User: The target is a DUF2203 domain-containing protein from an unclassified member of Candidatus Peregrinibacteria, and this chain may be only one domain of it. DUF means its function is unknown.
Target sequence: MGKTFTLEEANRSLVFVAPVVKEIQTLWMELMTFKVNPTAEEFERYSRERTVREKLDRLKVCNGELAQVGCMLRDPIEGIVDFPSVHQEQEVFLCWRMGEEQADFWHPVEEGYDAHRVMV
The binder is a nanobody of 125 residues, numbered straight along the chain.
Starting binder: EVQLVESGGGLVQPGGSLRLSCAASGFSVMSYPIAWFRQAPGKEREGVSGISVILDETYYADSVKGRFTISSDNAKNTVYLQMNSLRPEDTAVYYCARLSLLFVQPLRPRYADYWGKGTLVTVSS

The predicted pose of the binder on its target:
Amino acid sequence: MGKTFTLEEANRSLVFVAPVVKEIQTLWMELMTFKVNPTAEEFERYSRERTVREKLDRLKVCNGELAQVGCMLRDPIEGIVDFPSVHQEQEVFLCWRMGEEQADFWHPVEEGYDAHRVMV
Amino acid sequence: EVQLVESGGGLVQPGGSLRLSCAASGFSVMSYPIAWFRQAPGKEREGVSGISVILDETYYADSVKGRFTISSDNAKNTVYLQMNSLRPEDTAVYYCARLSLLFVQPLRPRYADYWGKGTLVTVSS
Repeated sequence: MGKTFTLEEANRSLVFVAPVVKEIQTLWMELMTFKVNPTAEEFERYSRERTVREKLDRLKVCNGELAQVGCMLRDPIEGIVDFPSVHQEQEVFLCWRMGEEQADFWHPVEEGYDAHRVMV
Repeated sequence: EVQLVESGGGLVQPGGSLRLSCAASGFSVMSYPIAWFRQAPGKEREGVSGISVILDETYYADSVKGRFTISSDNAKNTVYLQMNSLRPEDTAVYYCARLSLLFVQPLRPRYADYWGKGTLVTVSS
């Protein structure tokens, strides 16, 4: 993670980030639907495989767009995004969830395995 | 509540095999990438293998490619790591983790949001 965000910068980016995350959520749900509803017919199988590939390619593009902003999608179902930040001279994440108006929720960036989300 | 419970570790001779299991609860293994990490004494925790059922994607670290196979049983909500041709350098505590990523790469501990307690694998004569 190269760029760090202030709260204001993260919130300003949501104009762009939120639509991208919504598209990812839609794609993720559609891909899950294909996994639980297989088809037996050969023609439908070919068409389905092409559709799945197109959705995966679109996901890759969407993920690249978030990476260009400098944020990371943590949960494609809930639509949770982390923005690298600094608080009280410590590395943290500003957190935003789809449906919230602003990024608001912090947690420290910790070495190893004990990272936690905490209200700041 | 999200939980991951590993099992299947043990003592095995070089060249032997083990199958590790990761039983998940509180979420579907079809919905999030799941990965195996390992930590040998005195070393950093490292990525071993990952799977995304929804994306039909698997990943293996170079050191285990061709010897280890990751798979899932979605009905049991369980991910497996079949470890064949085990070597002394595979000795470690193996951890199952849920990744907070779209894809199974990169396998870095910082990209996991839930961890199991680990299961010990010892490869020794």
Where on the target does it sit?

Model: On a mostly greasy patch with charged edges. Target helices supply I24, W28, L31, M32, K35 and V36, then L56, L59, K60 and N63. Beside them run a strand, M72 to D75, and a loop with P76 and I77. The binder's CDR1 places Y32 at D75 and I77, CDR2 lays I54 and L55 around W28, and CDR3 pushes L102 and F103 between the helices and the strand. Everything here, from the structures to the verdict on each mutation, is computed; nobody has measured the binding.

User: Round 1 combines I54V/S100G/L101F. I54, in CDR2, packs on the target's W28, L31 and M32. In CDR3, S100 hydrogen-bonds to R74, while L101 only grazes the strand. Should I prioritize this when choosing which binders to make?

Model: Yes, prioritize it: predicted binding rises, and this becomes the baseline. V54 keeps all three of I54's contacts. G100 loses the hydrogen bond, and F101 sits lightly near N63. Elsewhere in CDR3, R98 now forms a salt bridge with the target's D75, and D113 forms one with R74. Those new charge pairs may explain the gain, but the three mutations came together, so none can claim it alone.

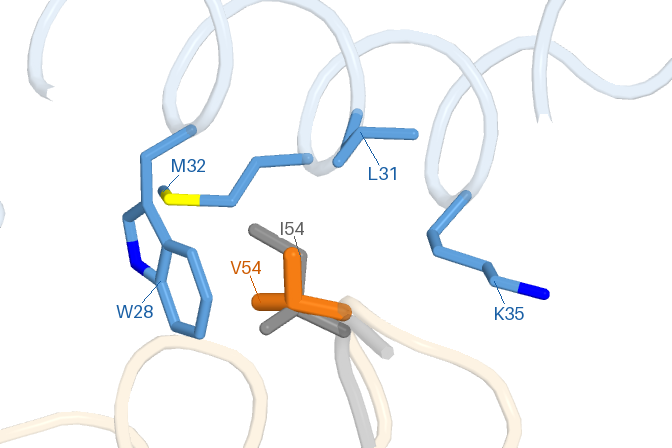
Close-up of I54V, with the old side chain in gray, the new one in orange, and target residues W28, L31, M32 and K35 in blue. Here and below, any dashes link polar atoms that lie close in one sampled model; the text counts only contacts that most of the models share.

User: Round 2 is D113A, late in CDR3. It removes the acid that has just paired with the target's R74. What's that likely to do to binding?

Model: Likely enhance it, according to the prediction, so A113 joins the baseline. The alanine makes only light contact with the target's R74 and Y113. Losing a salt bridge doesn't explain a gain. One possibility is that the acid was also unwelcome near the target's own acid, D75.

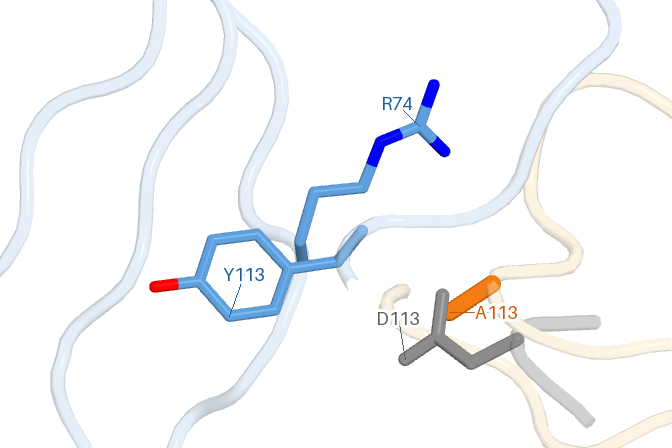
Close-up of D113A with target residues R74 and Y113.

User: Round 3 is S52A in CDR2. S52 sits at the edge of W28 with little real contact. What does the mutation do to binding?

Model: Nothing notable; predicted binding holds steady, and the baseline keeps S52. A52 has no lasting contact of its own. The binder's D56 picks up a salt bridge with the target's K35, while its Y114 stops packing on the target's D114. Those changes may offset each other, and S52 had little to lose.

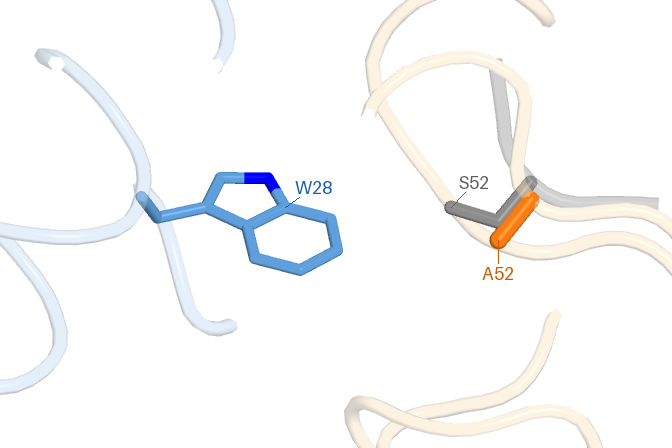
Close-up of S52A with target residue W28.

User: Round 4 changes two CDR3 neighbors, F101M/L102N. F101 packs on N63, and L102 is buried among I24, W28, L59, L73 and P76. If we swap in this variant, does the binder hold onto the target any differently?

Model: Not really; it is predicted to hold about as well as before, and the baseline is unchanged. The pose shifts, and M101 packs on I24, W28, N63 and L73, while N102 lies loosely near N63. The likely reason is that greasy M101 takes over much of L102's work. F103 loses its packing on K60 and N63, but D56 gains a salt bridge with K35.

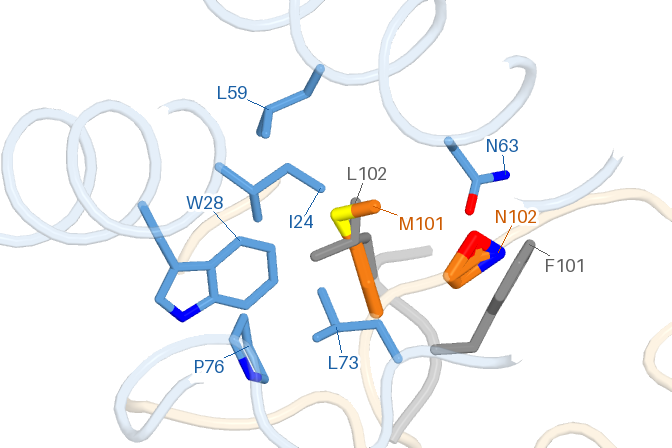
Close-up of F101M/L102N with target residues I24, W28, L59, N63, L73 and P76.

User: Round 5 is Y32M in CDR1. Y32 hydrogen-bonds to D75 and packs on D75, P76 and I77. Is the variant predicted to be an improvement on the baseline?

Model: No, it is a large step backward in the prediction, so Y32 stays. M32 on the binder still packs on P76 and I77 but loses both the hydrogen bond and the packing at D75. Methionine's side chain has no hydroxyl to offer that acid, which probably accounts for much of the drop.

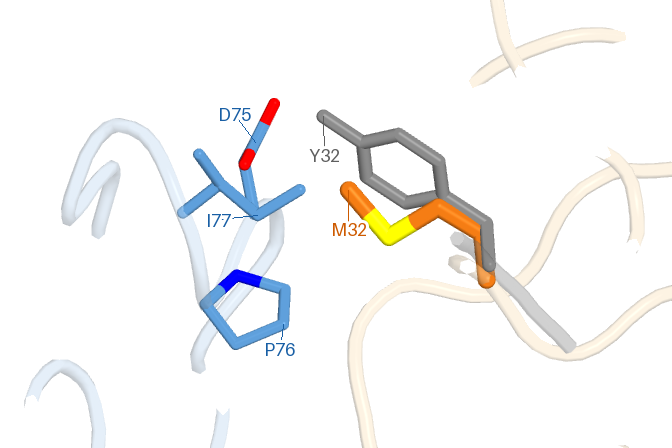
Close-up of Y32M with target residues D75, P76 and I77.

User: Round 6 is V54F in CDR2. V54 packs on W28, L31 and M32. Should I prioritize this one?

Model: No, deprioritize it; predicted binding falls sharply, and V54 stays. F54 keeps those three contacts and adds K35, including a backbone hydrogen bond. But S31 loses its backbone hydrogen bond to W28, and P33 and L55 stop packing on that tryptophan. The larger ring probably crowds its neighbors.

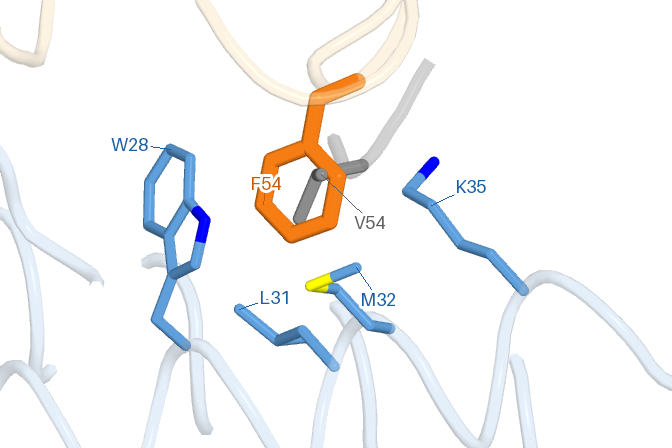
Close-up of V54F with target residues W28, L31, M32 and K35.

User: Round 7 pairs P106G/A113D, both in CDR3. P106 has no steady contact with the target, and A113 lies lightly against R74 and Y113. What's the pair likely to do to binding?

Model: Likely diminish it, and by a lot, so the baseline keeps P106 and A113. G106 touches nothing either. D113 regains the salt bridge with R74 but sits close to D75, and two acids repel. That fits round 2, though the glycine came along too and may share the blame.

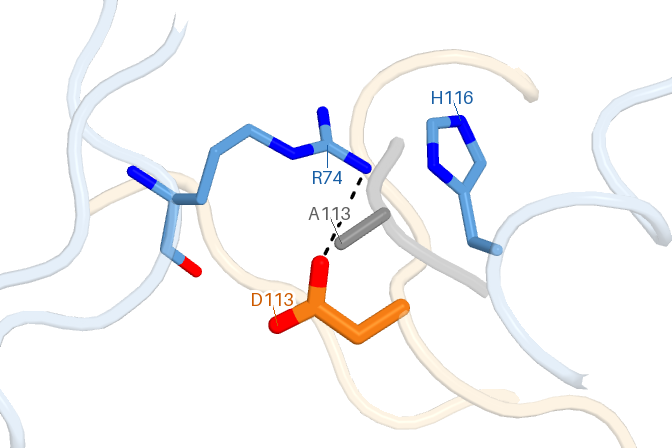
Close-up of A113D with target residues R74 and H116.

User: Round 8 is P33A in CDR1. P33 packs on W28. What does trimming it to alanine do to binding?

Model: It weakens predicted binding greatly, so P33 stays. A33 has no steady contact with the target, and the pose shifts. S31 loses its backbone hydrogen bond to W28, Y32 its packing on I77, and V54 its packing on L31. New contacts from E57 to K60, and from F101 to I24 and W28, don't appear to compensate. Alanine is probably too small to fill proline's place against W28.

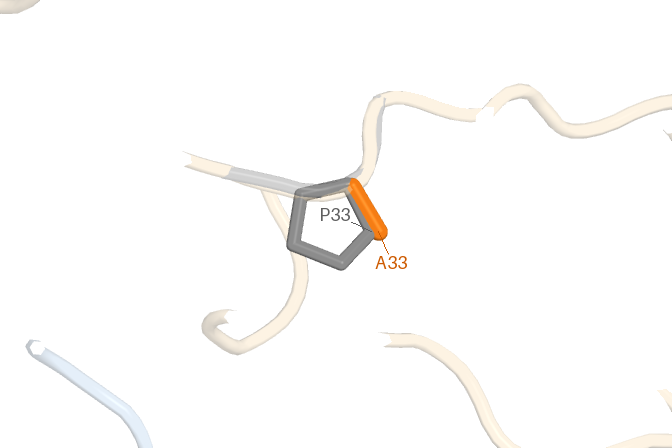
Close-up of P33A, with the old binder laid onto the new pose and no target residue near enough to be drawn.

User: Round 9 combines L55F/G100S. L55, in CDR2, packs on W28 and L56, and G100, in CDR3, skims the strand. If we swap in this variant, does the binder hold on any differently?

Model: Yes, it is predicted to lose much of its hold, and neither mutation is kept. F55 packs on L56 and K60 but leaves W28, while S100 still makes only light contact with the strand. The pose shifts, and S31 and P33 also lose their contacts with W28. The bulkier ring may not fit beside the tryptophan, but the pair can't be separated.

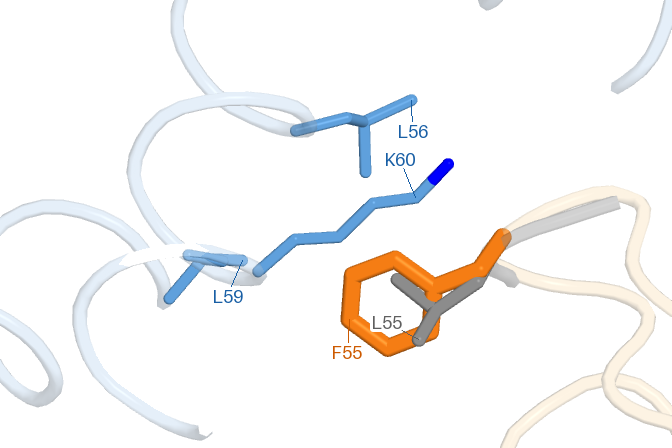
Close-up of L55F, with the old binder laid onto the new pose and target residues L56, L59 and K60.

User: Round 10 is A112F, near the end of CDR3, where A112 lies lightly against R74. Is it predicted to improve on the baseline?

Model: No, it is a step backward in the prediction, and A112 stays. F112 gains no firm contact with R74. Meanwhile L102 loses its packing on L73 and P76, with F101 moving onto I24 and L73 instead. A large side chain here probably disturbs the rest of the loop.

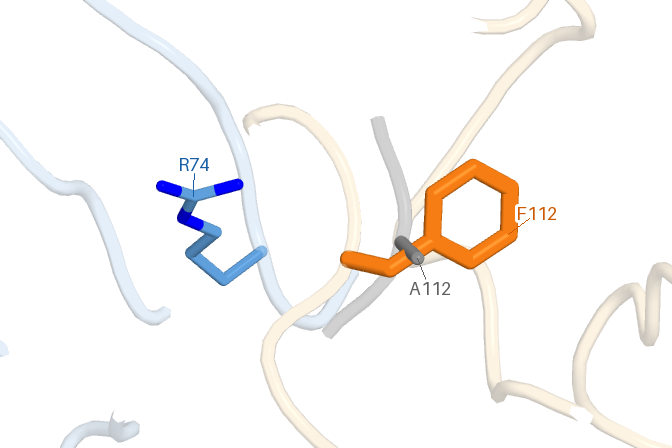
Close-up of A112F with target residue R74.

User: Round 11 is a triple, P33W/V54Y/L102Y. P33 packs on W28, V54 on W28, L31 and M32, and L102 on I24, W28, L59, L73 and P76. Should I prioritize it?

Model: No, deprioritize it; predicted binding falls by a large margin, and the baseline is unchanged. The model doesn't settle on a trustworthy placement, so there are no new contacts to describe. Three bulky aromatic rings may be too much for this surface, but their effects can't be told apart.

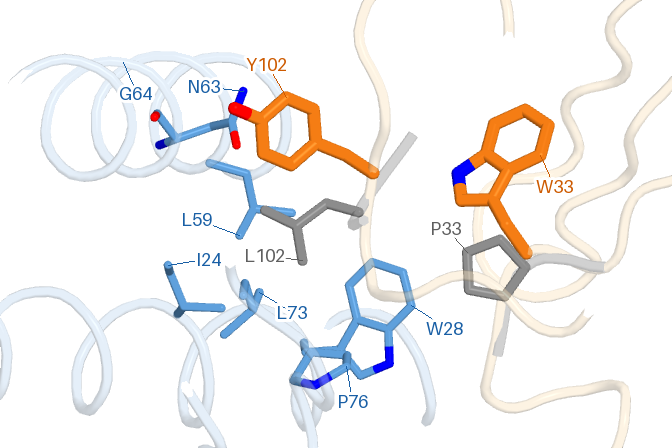
Close-up of P33W and L102Y, with the variant laid onto the earlier design's pose and target residues I24, W28, L59, N63, G64, L73 and P76.

User: Round 12 is S28T/T58I, in CDR1 and CDR2. Neither old residue has a steady contact with the target. What are these likely to do to binding?

Model: Likely enhance it, by prediction, and both join the baseline. T28 and I58 still don't touch the target. D56 gains a salt bridge with K35, and Y114 lets go of the target's D114. The contacts don't really explain the gain, because the same two changes appeared in round 3 without one.

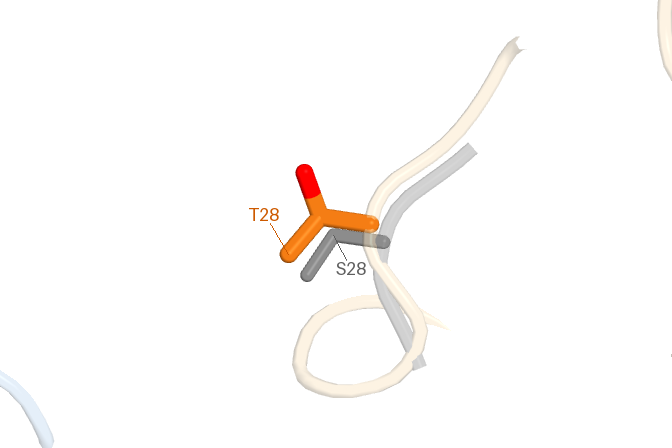
Close-up of S28T, with no target residue near enough to be drawn.

User: Round 13 is D56G/R110N. D56, in CDR2, now holds the salt bridge with K35, and R110, in CDR3, hydrogen-bonds to R74 through its backbone. What does the pair do to binding?

Model: It weakens predicted binding, so D56 and R110 stay. G56 has no side chain to pair with K35. N110 keeps the backbone hydrogen bond, but F103 loses its packing on N63. The missing charge pair is a plausible cause, though not an isolated one.

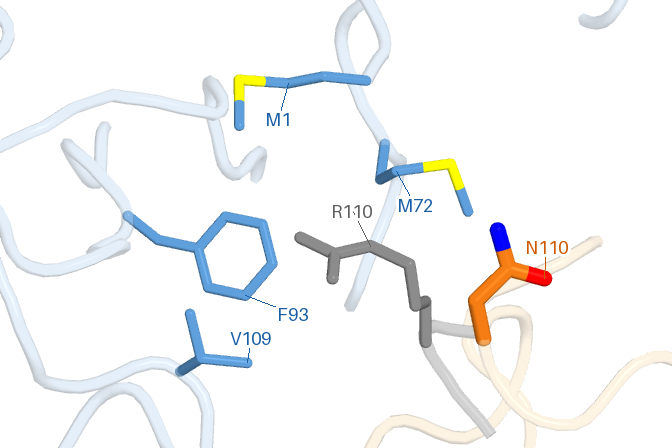
Close-up of R110N with target residues M1, M72, F93 and V109.

User: Round 14 is L102I/Y111R, both in CDR3. L102 packs on I24, W28, L73 and P76, and Y111 only brushes R74. If we swap in this variant, does the binder hold on any differently?

Model: Yes, it is predicted to lose its hold badly, and the baseline stands. I102 keeps W28 and L73 and gains L59 and N63, but gives up I24 and P76. R111 has no steady contact, and A112 loses its backbone hydrogen bond to R74. Placing an arginine near the target's own arginine may hurt, but the change at 102 could matter as well.

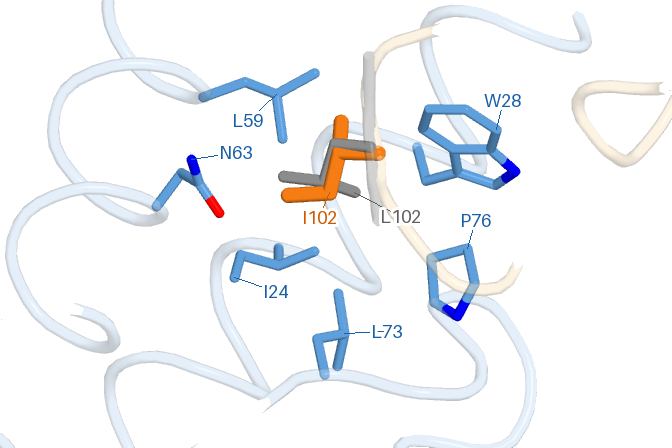
Close-up of L102I with target residues I24, W28, L59, N63, L73 and P76.

User: Round 15 is M30R/R98Y. M30, in CDR1, lies lightly against V36, and R98, in CDR3, forms a salt bridge with D75. Is this predicted to be an improvement?

Model: No, it is a large step backward in the prediction, and neither is kept. R30 finds no steady partner. Y98 hydrogen-bonds to the backbone of R74, but the salt bridge is gone, the pose shifts, and Y32 loses its hydrogen bond to D75. Leaving that acid without its positive partner is a likely part of the cost, though the mutations came together.

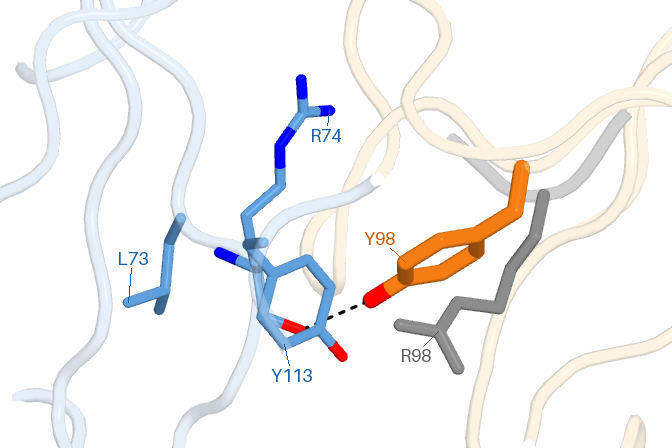
Close-up of R98Y, with the old binder laid onto the new pose and target residues L73, R74 and Y113.

User: Round 16 is A112E. In the current baseline, A112 hydrogen-bonds to R74 through its backbone. Should I prioritize adding an acid there?

Model: No, deprioritize it; predicted binding falls, and A112 stays. E112 does pack on R74 and form a salt bridge with it. But S31 loses M32, F101 loses N63, and L102 loses I24. The new charge pair probably doesn't repay that lost packing.

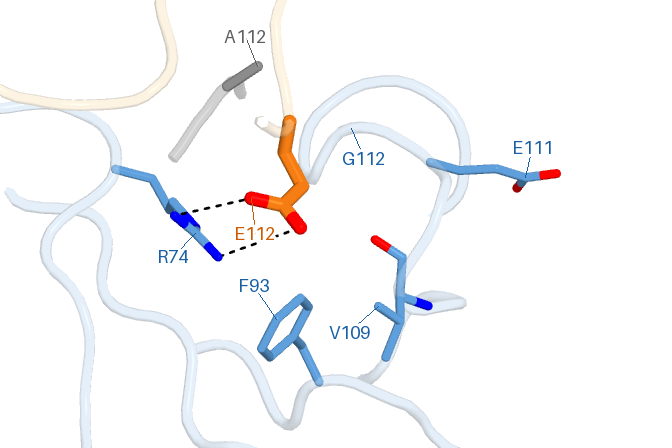
Close-up of A112E with target residues R74, F93, V109, E111 and G112.

User: Round 17 is V54M. V54 still packs on W28, L31 and M32. What's methionine likely to do to binding?

Model: Likely diminish it greatly, so V54 stays. M54 touches the same three residues, so the loss isn't visible at the position itself. L102, however, drops its packing on I24, L73 and P76, while F101 moves onto I24 and L59. The longer side chain may be displacing CDR3.

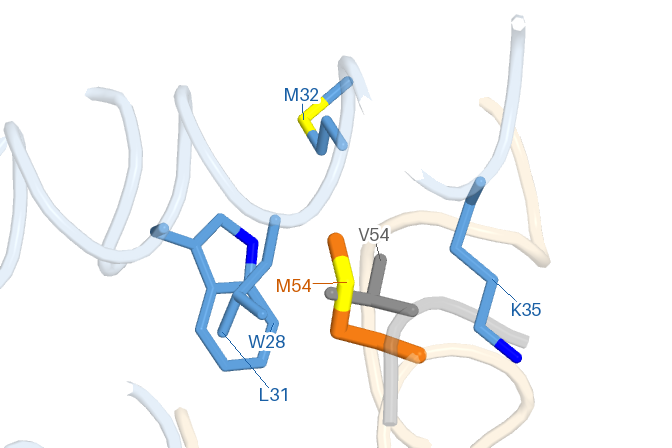
Close-up of V54M with target residues W28, L31, M32 and K35.

User: Which design does that leave as the best?

Model: The one from round 12. It differs from the start by S28T, I54V, T58I, S100G, L101F and D113A, and is predicted to bind far better than the start.
Final binder: EVQLVESGGGLVQPGGSLRLSCAASGFTVMSYPIAWFRQAPGKEREGVSGISVVLDEIYYADSVKGRFTISSDNAKNTVYLQMNSLRPEDTAVYYCARLGFLFVQPLRPRYAAYWGKGTLVTVSS

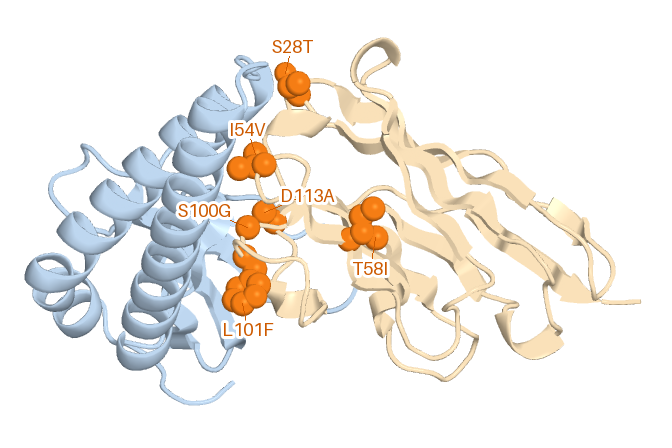
The whole final complex, with the target in pale blue, the binder in pale orange, and the side chains that differ from the start as orange spheres.

User: So what does this target want from a binder?

Model: The predictions favor a compact, greasy fit around W28, framed by a few well-placed polar contacts. At 54, keep valine: phenylalanine and methionine each fare far worse alone. Isoleucine was replaced only alongside other mutations, so valine's edge over it is unproven. At 33, proline against W28 is favored over alanine. Leucine at 55 looks suitable, though phenylalanine was tried only in a pair.

Position 102 seems to want a greasy side chain that reaches I24, W28, L73 and P76. That need is conditional, since asparagine is tolerated when methionine at 101 covers much of the same ground.

At the D75 edge, tyrosine at 32 is strongly favored over methionine. An arginine at 98 and an acid at 56, facing K35, both look useful, but each was removed only alongside another mutation.

Near R74, keep the binder small. Alanine at 112 is favored over both phenylalanine and glutamate, and alanine at 113 over aspartate, even though both acids can pair with that arginine. Avoid, then, buying one extra contact with bulk or charge that disturbs the packing around it. And don't expect contacts to explain everything: the gain from the mutations at 28 and 58 came without either touching the target.